The target was the polymerase nucleotidyl transferase domain-containing protein from Vibrionaceae.

Target sequence: MPAIIDKLGLEHLPLQRQLIASCLKAFEKHEDVVAAVLVGSLAGGKGDRISDADILLLTRNAFHKKASHAYQEFESDKAIAYTLTSPINDTASFRKYLLEDLTSIEIHCVDLEEKVEIAKPFQVLFDKGEVIAARLTDKPAPKHKDFPVYDHGDEGLIWELFECIKWLSRGNNDLAKGYIKRLAAKLSSSTQEKASTNPA

Starting nanobody (VHH), numbered sequentially along the chain: ELQLVESGGGLVQAGGSLTVSCAASGFTFSNNPMGWSRQAPGKERELVAYINTSGNTGYEDTVKGRFTISRDNAKNTLYLQMNSLKPEDTAMYYCARFLFRNFPVAYWGQGTQVTVSG

Modelled complex:
């Protein structure tokens, strides 16, 4: 058990603590995994039983393109209901997991050449190369409601619906209803996509 | 080296129009969702327009119907056409590059000032 896990303030969330520890076990051993940061609501101490664990891994030497072994090690002892795997781009990859116990984790491998900034809240899990400090920003992250729905097609739909379930469980009914309306409208237009939509 | 360079800001009368642009370099532009954020004095930064790699767009409620985001992947350029401008649209406008939807990391340019008088 990495000592940092006991410093995260997540004693009330043992399942999320186990997911974070498991991510560190699978990824920290790799030389090209230089730093790891917990971001999002868990990093700010505001998480609950269904909060997603959001992990940013800063990597080098195109580790994000060859990370499948590390992801598979993370996956190997878990009851995973659904996985979303990103397309691998020049500097980053991710996998999102929904477990059968309704916990979830999102793991991003982002190459050090990528100039991403890290907004509060965050907690540094490890930093082998002192690479985190220069990336910190006081700028807030964008809000989820501003992103287009159905961005990942049918493969992402479970995750969009799970976000609505989380909003409903927390009493954020208008967010969930608004999102569902937008999603329904997009799905109606997507059945016509063969005739009109230009791919990027 | 990744760069986002905004231009086209300025002073405009209420009801007028303005286009700002963002020249992108140092990454595969067509593979990344992009957006425009703005920050008015004393306010938090907010995402006002978003465009994904397939051209699907999203807008903050107060700009819907007035602002149009677009991208030219051949020129690595992002645009924001702003019509029917109001004094409350006065802000520094920042180009944003996202790696992934809803993950709280992005890269922002240095911004271009838009000032709406009247």
């Amino acid at each position: 058990m990495p000592a940092i896990i006991d410093k995260l303030g997540l004693e009330h969330l043992p399942l999320q603590r186990q997911l974070i520890a498991s991510c560190l076990k699978a990824f920290e051993k790799h030389e090209d995994v230089v730093a790891a940061v917990l971001v999002g609501s868990l990093a700010g101490g505001k998480g609950d039983r269904i909060s997603d664990a959001d992990i940013l891994l800063l990597t080098r030497n195109a580790f994000h393109k060859k990370a499948s072994h590390a992801y598979q090690e993370f996956e190997s002892d878990k009851a995973i209901a659904y996985t979303l795997t990103s397309p691998i781009n020049d500097t980053a990859s991710f996998r999102k997991y929904l477990l059968e116990d309704l916990t979830s984790i999102e793991i991003h491998c982002v190459d050090l050449e990528e100039k991403v900034e890290i907004a509060k809240p965050f907690q540094v899990l490890f930093d082998k190369g002192e690479v985190i400090a220069a990336r910190l920003t006081d700028k807030p992250a964008p809000k989820h409601k501003d992103f287009p729905v159905y961005d990942h097609g049918d493969e992402g739909l479970i995750w969009e619906l799970f976000e609505c379930i989380k909003w409903l469980s927390r009493g954020n009914n208008d967010l969930a209803k608004g999102y569902i309306k937008r999603l329904a409208a997009k799905l109606s237009s997507s059945t016509q996509e063969k005739a009109s939509t230009n791919p990027a | 080296e990744l760069q986002l360079v905004e231009s086209g800001g300025g002073l405009v009368q209420a009801g007028g129009s303005l286009t700002v642009s963002c020249a992108a370099s140092g990454f595969t532009f067509s593979n990344n969702p992009m957006g425009w954020s703005r920050q008015a004095p004393g306010k938090e930064r907010e995402l006002v327009a978003y465009i994904n790699t397939s051209g699907n767009t999203g807008y903050e409620d107060t700009v819907k119907g007035r602002f149009t985001i677009s991208r030219d992947n051949a020129k690595n350029t992002l645009y924001l056409q702003m019509n029917s401008l109001k004094p409350e649209d006065t802000a520094m406008y920042y180009c944003a590059r996202f790696l992934f939807r809803n993950f709280p990391v992005a890269y922002w340019g240095q911004g271009t000032q838009v000032t709406v008088s009247g």

All structures and effects on binding reported here came from computation, not experiment.

In round 1, the N56W variant of the binder lost predicted affinity relative to the starting design. N56, in CDR2, had formed a hydrogen bond with target K186, whereas the variant could not be placed reliably on the target. Tryptophan is bulky and lacks the amide oxygen that can accept a bond from lysine, and either feature may have mattered. The starting design remained the current lead.

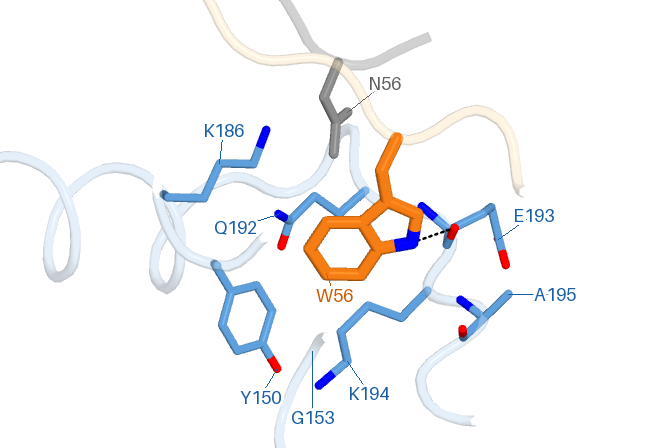
N56W near target Y150, G153 and K186, with the old side chain in gray, the new one in orange and target residues in blue. The close-ups each come from a single predicted structure, whose polar contacts are dashed; the discussion ignores those that don't recur across predictions.

Round 2 examined F103L+P104S in CDR3. Predicted binding was enhanced, and the variant became the current lead. F103 had rested against target V39, D54, L56, E106 and H108; in a shifted pose, L103 lay against target P142 and H144 instead. S104 kept the contact with target V39 and added a backbone hydrogen bond to target A119, plausibly because serine has the amide hydrogen that proline lacks. Binder N102 and V105 also reached target D54 and L56, respectively, although some packing was lost elsewhere. Neither replacement was tested alone.

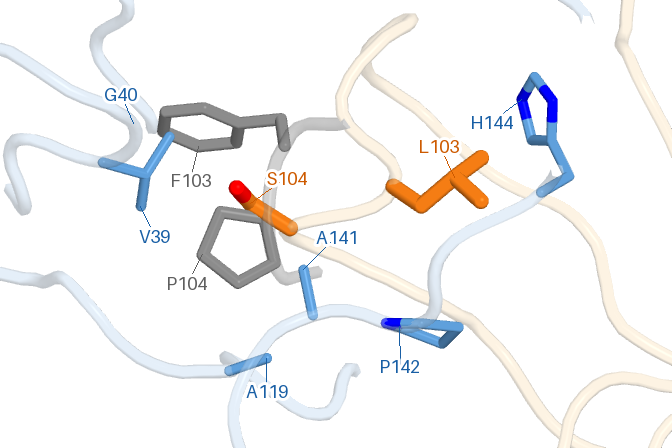
F103L+P104S near target V39, A119, P142 and H144, with the old binder laid onto the new pose.

Relative to the current lead, L99D+V105A in round 3 greatly weakened the modelled association and was discarded. In CDR3, L99 had contacted target V110, and V105 had contacted target L56 and V116. The variant had no dependable binding geometry. Adding a charge while trimming a side chain probably left this hydrophobic surface poorly covered.

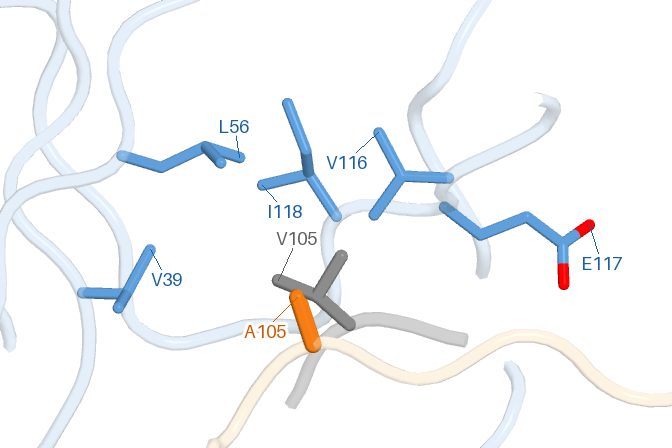
V105A near target L56, V116 and I118.

In round 4, F27Y+V105D reduced predicted binding and was not kept. Position 27, in CDR1, made no persistent target contact with either side chain. D105 only grazed target V116 and no longer engaged target L56. The pose moved, and the hydrogen bonds to target D54 and A119 disappeared. A carboxylate in a nonpolar site was the likelier cause, although it was not isolated.

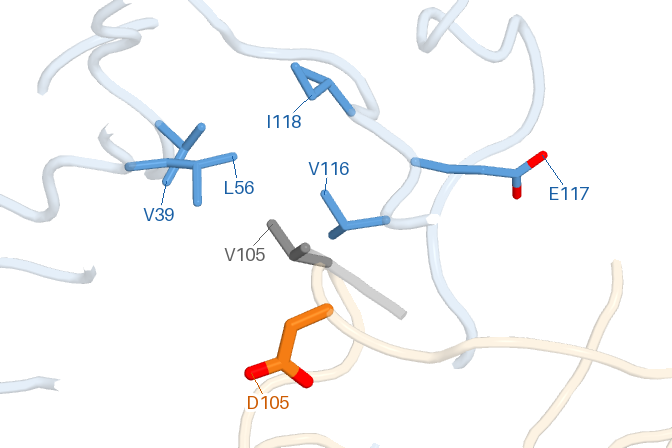
V105D near target L56, V116 and E117.

The computed affinity of Y50S+A106R, in round 5, came out far behind that of the current lead, which was retained. Y50 in CDR2 had lain against target P148, and A106 in CDR3 had paired its backbone with that of target E117. No reliable pose emerged. Loss of the ring against proline, or crowding of the backbone pairing by arginine, could have been responsible.

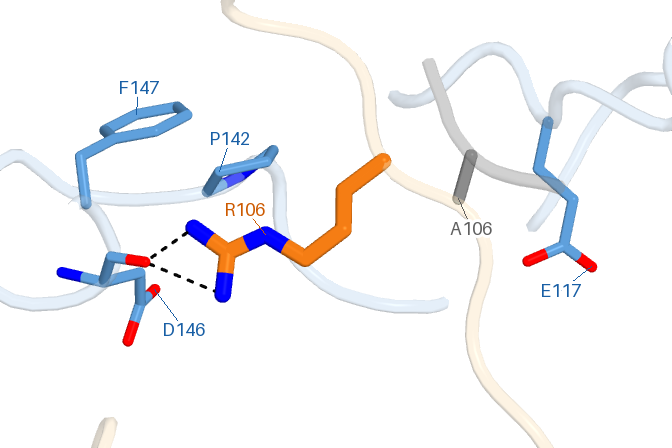
A106R near target E117, P142 and F147.

With N56E+R101A engineered into the binder in round 6, the target was predicted to find it a looser partner, and the pair was dropped. Binder N56 had leaned on target K186, while R101 in CDR3 had formed a salt bridge with target D151 and a hydrogen bond to the target P148 backbone. The variant's placement was uncertain. Any attraction between glutamate and the lysine apparently failed to offset removal of the arginine.

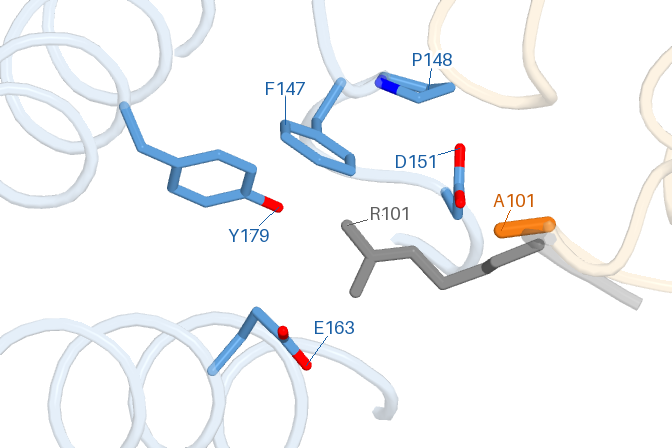
R101A near target P148, D151 and Y179, with the variant laid onto the earlier pose.

In round 7, the F100S+A106K variant lost much of its predicted affinity and was rejected. F100, in CDR3, had sat against target H108, and binder A106 had bonded to the target E117 backbone. The variant could not be positioned with confidence. Serine removed an aromatic surface and lysine again put a long cation at position 106, so either could have contributed.

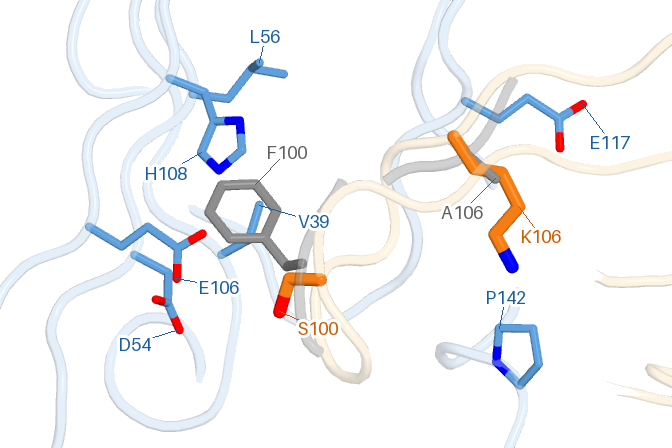
F100S+A106K near target L56, H108 and E117, with the variant laid onto the earlier pose.

Round 8 examined L99H+A106H. Modelled binding was diminished, leaving the current lead in place. The original residues had contacted target V110 and E117, respectively, but no trustworthy pose showed what the histidines did. Greater polarity at position 99 and greater bulk at position 106 could not be separated here.

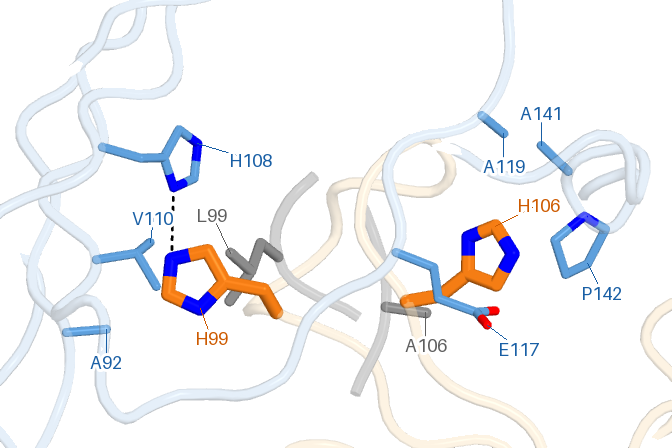
L99H+A106H near target H108, V110 and E117.

Compared with the current lead, F100Y+L103I in round 9 weakened the predicted association and was set aside. Y100 left target H108 for target F94 and H152, while I103 kept target P142 but exchanged target H144 for F147. Binder N52 gained contact with target D151. The added hydroxyl may have displaced the ring from a preferred site, although altered branching at position 103 could also have been costly.

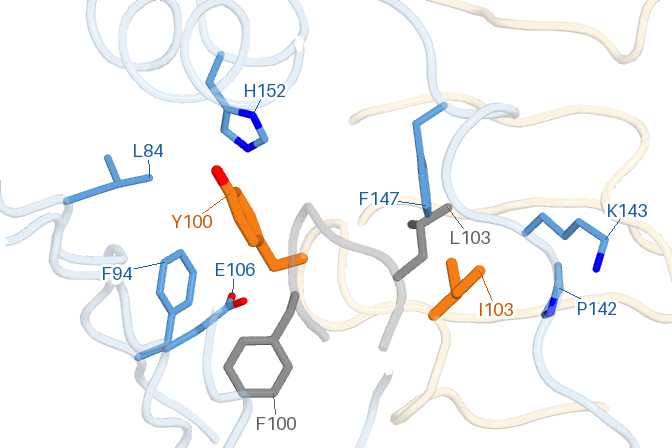
F100Y+L103I near target F94, P142, F147 and H152, with the old binder laid onto the new pose.

The effect of F100W+L103R, in round 10, was to reduce computed binding, so the current lead stood. Binder F100 had met target H108, and L103 had met target P142 and H144; the variant gave no well-defined arrangement. The larger indole may have fitted poorly, or arginine may have been ill suited to a site that accommodated leucine.

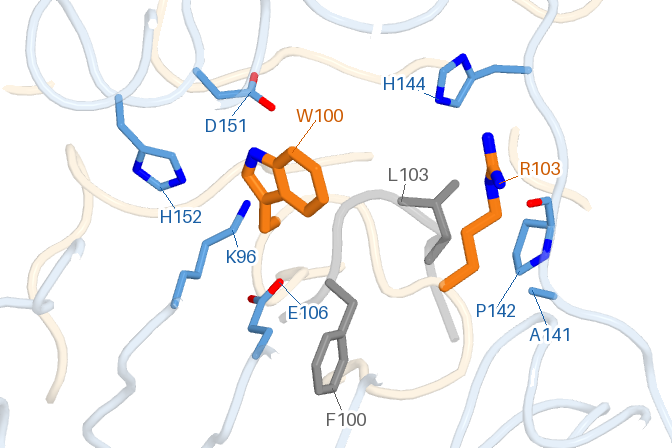
F100W+L103R near target E106, P142 and H144, with the variant laid onto the earlier pose.

In round 11, the predicted affinity of T53F came out about even with the current lead, and the replacement was not adopted. T53, in CDR2, had no lasting target contact, and F53 merely brushed target D151 and H152. New packing by binder N52 and F100 seemed to be balanced by losses at binder R101 and S104.

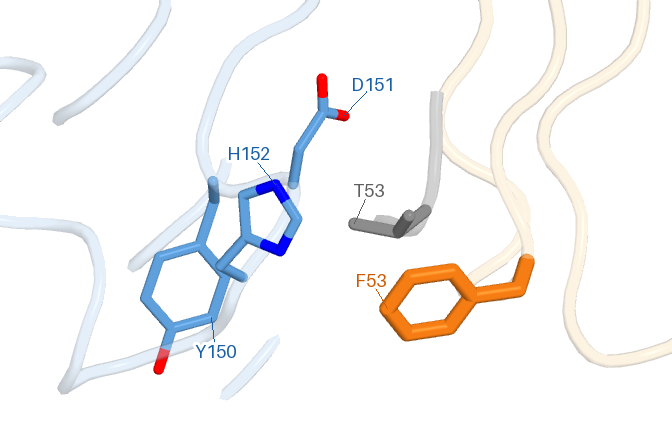
T53F near target Y150, D151 and H152.

With N102D introduced into CDR3 in round 12, the target was expected to find the binder a far tighter partner, and this variant became the current lead. N102 had formed a hydrogen bond with target D54, whereas D102 placed a like charge beside it, which is normally unfavorable. Binder F100 gained packing against target L56, but the contacts did not explain so large an improvement.

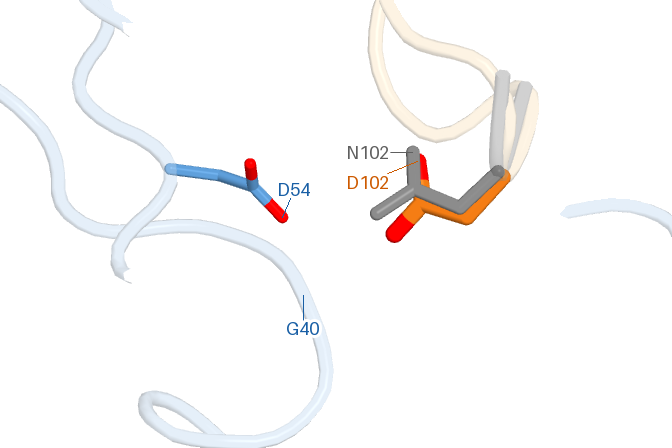
N102D near target G40 and D54.

The F100H variant, in round 13, suffered a large loss of predicted affinity and was discarded. In the current lead, F100 occupied a pocket lined by target V39, D54, L56, E106 and H108, the residues that binder F103 had contacted at the start. Histidine yielded no reliable pose, suggesting that a smaller, more polar ring could not substitute for the phenyl group.

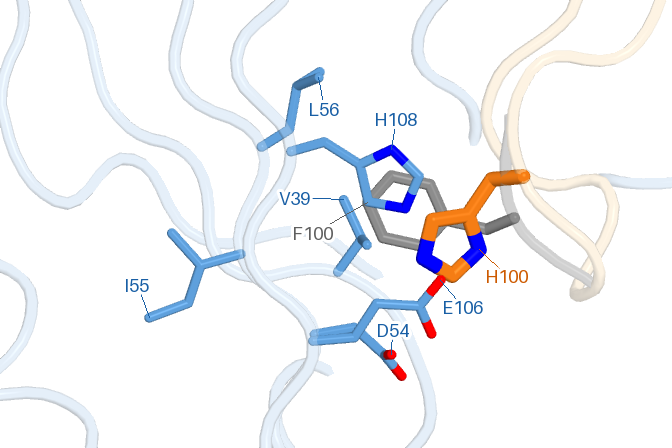
F100H near target V39, D54, L56, E106 and H108.

Round 14 examined S104N. Computed binding was diminished, and serine was retained. N104 preserved the backbone pairing with target A119 and added hydrogen bonds to the target backbone at A119 and K120, while binder D61 gained a salt bridge to target K145. However, binder F100 and Y107 lost packing against target D54 and E114, respectively, which may have outweighed the new polar contacts.

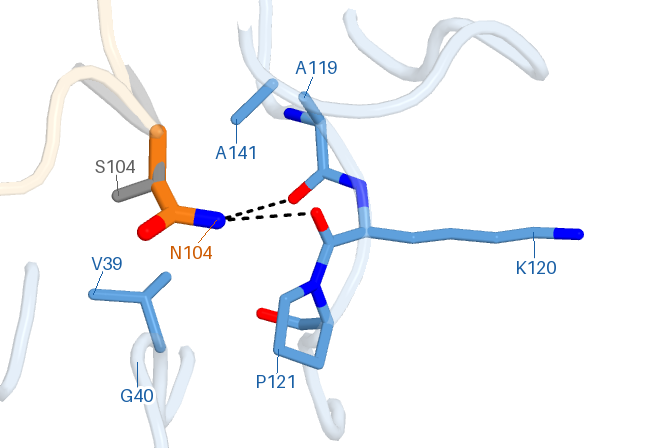
S104N near target V39, A119 and K120.

Relative to the current lead, S104T in round 15 weakened the modelled association and was not carried forward. Threonine made the same backbone hydrogen bond to target A119 as serine, so the contacts offered no explanation. Together with the asparagine result, this suggested limited room for a larger side chain.

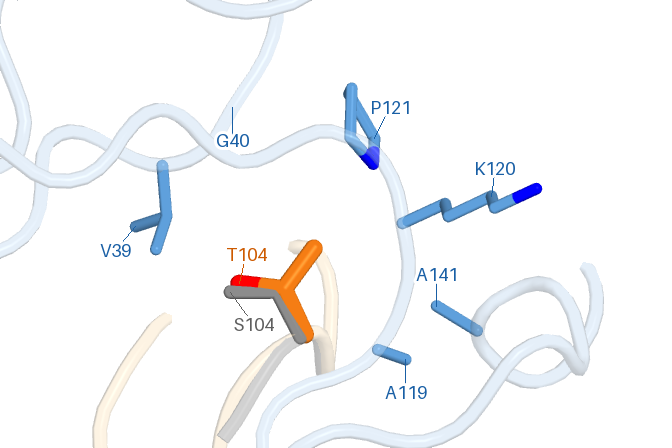
S104T near target V39, G40 and A119.

In round 16, S54H+L99H boosted predicted binding, and the variant became the current lead. H54, in CDR2, remained peripheral, skimming target H152 and K186 as well as Y150, D151 and G153. H99 kept its backbone hydrogen bond to target H108, settled against target V110 and E114, and hydrogen bonded to the latter. Salt bridges also appeared from binder D61 and R101 to target K145 and D151, respectively. The contacts pointed toward H99, although neither replacement was isolated. They also suggested that A106H had been the liability in round 8, albeit in a different background.

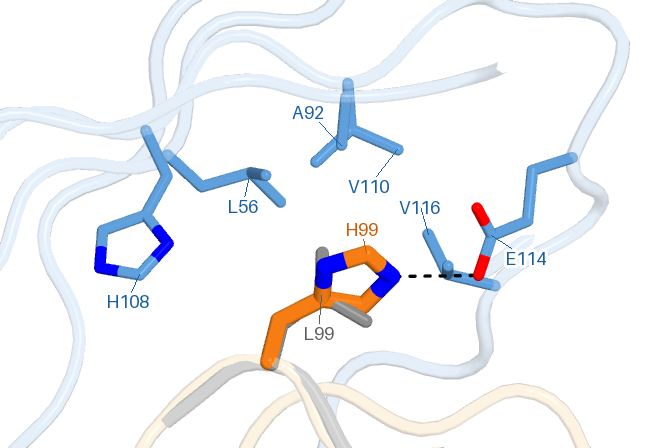
L99H near target H108, V110 and E114.

The computed affinity of F100I+S104R, in round 17, came out far behind that of the current lead, and the pair was rejected. Binder F100 had filled the pocket around target L56 and H108, and S104 had paired with target A119. The variant had no credible placement. Loss of the flat ring and added bulk at position 104 were both plausible causes, consistent with earlier rounds.

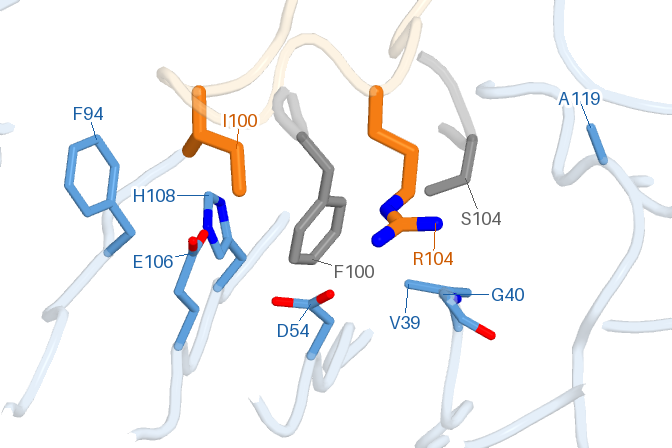
F100I+S104R near target V39, D54, H108 and A119, with the variant laid onto the earlier pose.

The best design was the lead from round 16, S54H+L99H+N102D+F103L+P104S. It was predicted to bind far better than the starting nanobody, with a confidently modelled interface.

Final sequence: ELQLVESGGGLVQAGGSLTVSCAASGFTFSNNPMGWSRQAPGKERELVAYINTHGNTGYEDTVKGRFTISRDNAKNTLYLQMNSLKPEDTAMYYCARFHFRDLSVAYWGQGTQVTVSG

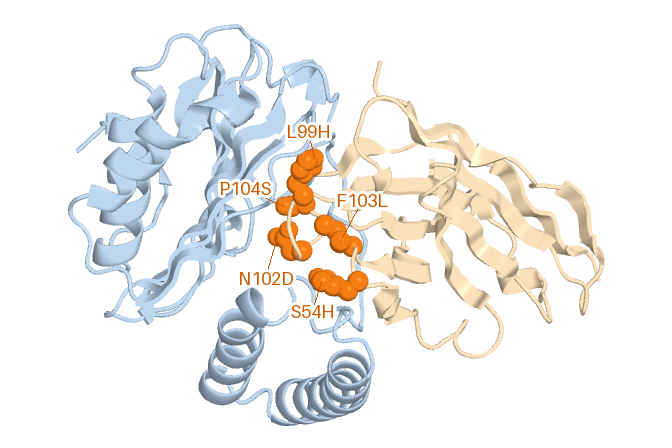
The whole final complex, with the target in pale blue, the binder in pale orange and side chains that differ from the start as orange spheres.

Overall, the predictions favored an interface carried by binder CDR3 positions 99 to 106. Its nonpolar contacts came from phenylalanine at 100 in the pocket around target V39, L56 and H108, leucine at 103 against target P142, H144 and F147, and valine at 105 against target L56 and V116. Small residues, serine at 104 and alanine at 106, suited backbone pairing with target A119 and E117. Favored polar groups were histidine at 99 near target E114, arginine at 101 near target D151, and aspartate at 102, whose large benefit remained unexplained. In CDR2, Y50 and N56 provided support at target P148 and K186.

The predictions disfavored every variant that replaced binder F100, enlarged S104 or A106, shortened or charged V105, or replaced N56, although much of this evidence came from paired replacements. Extra hydrogen bonds did not ensure better predicted binding when existing packing was lost.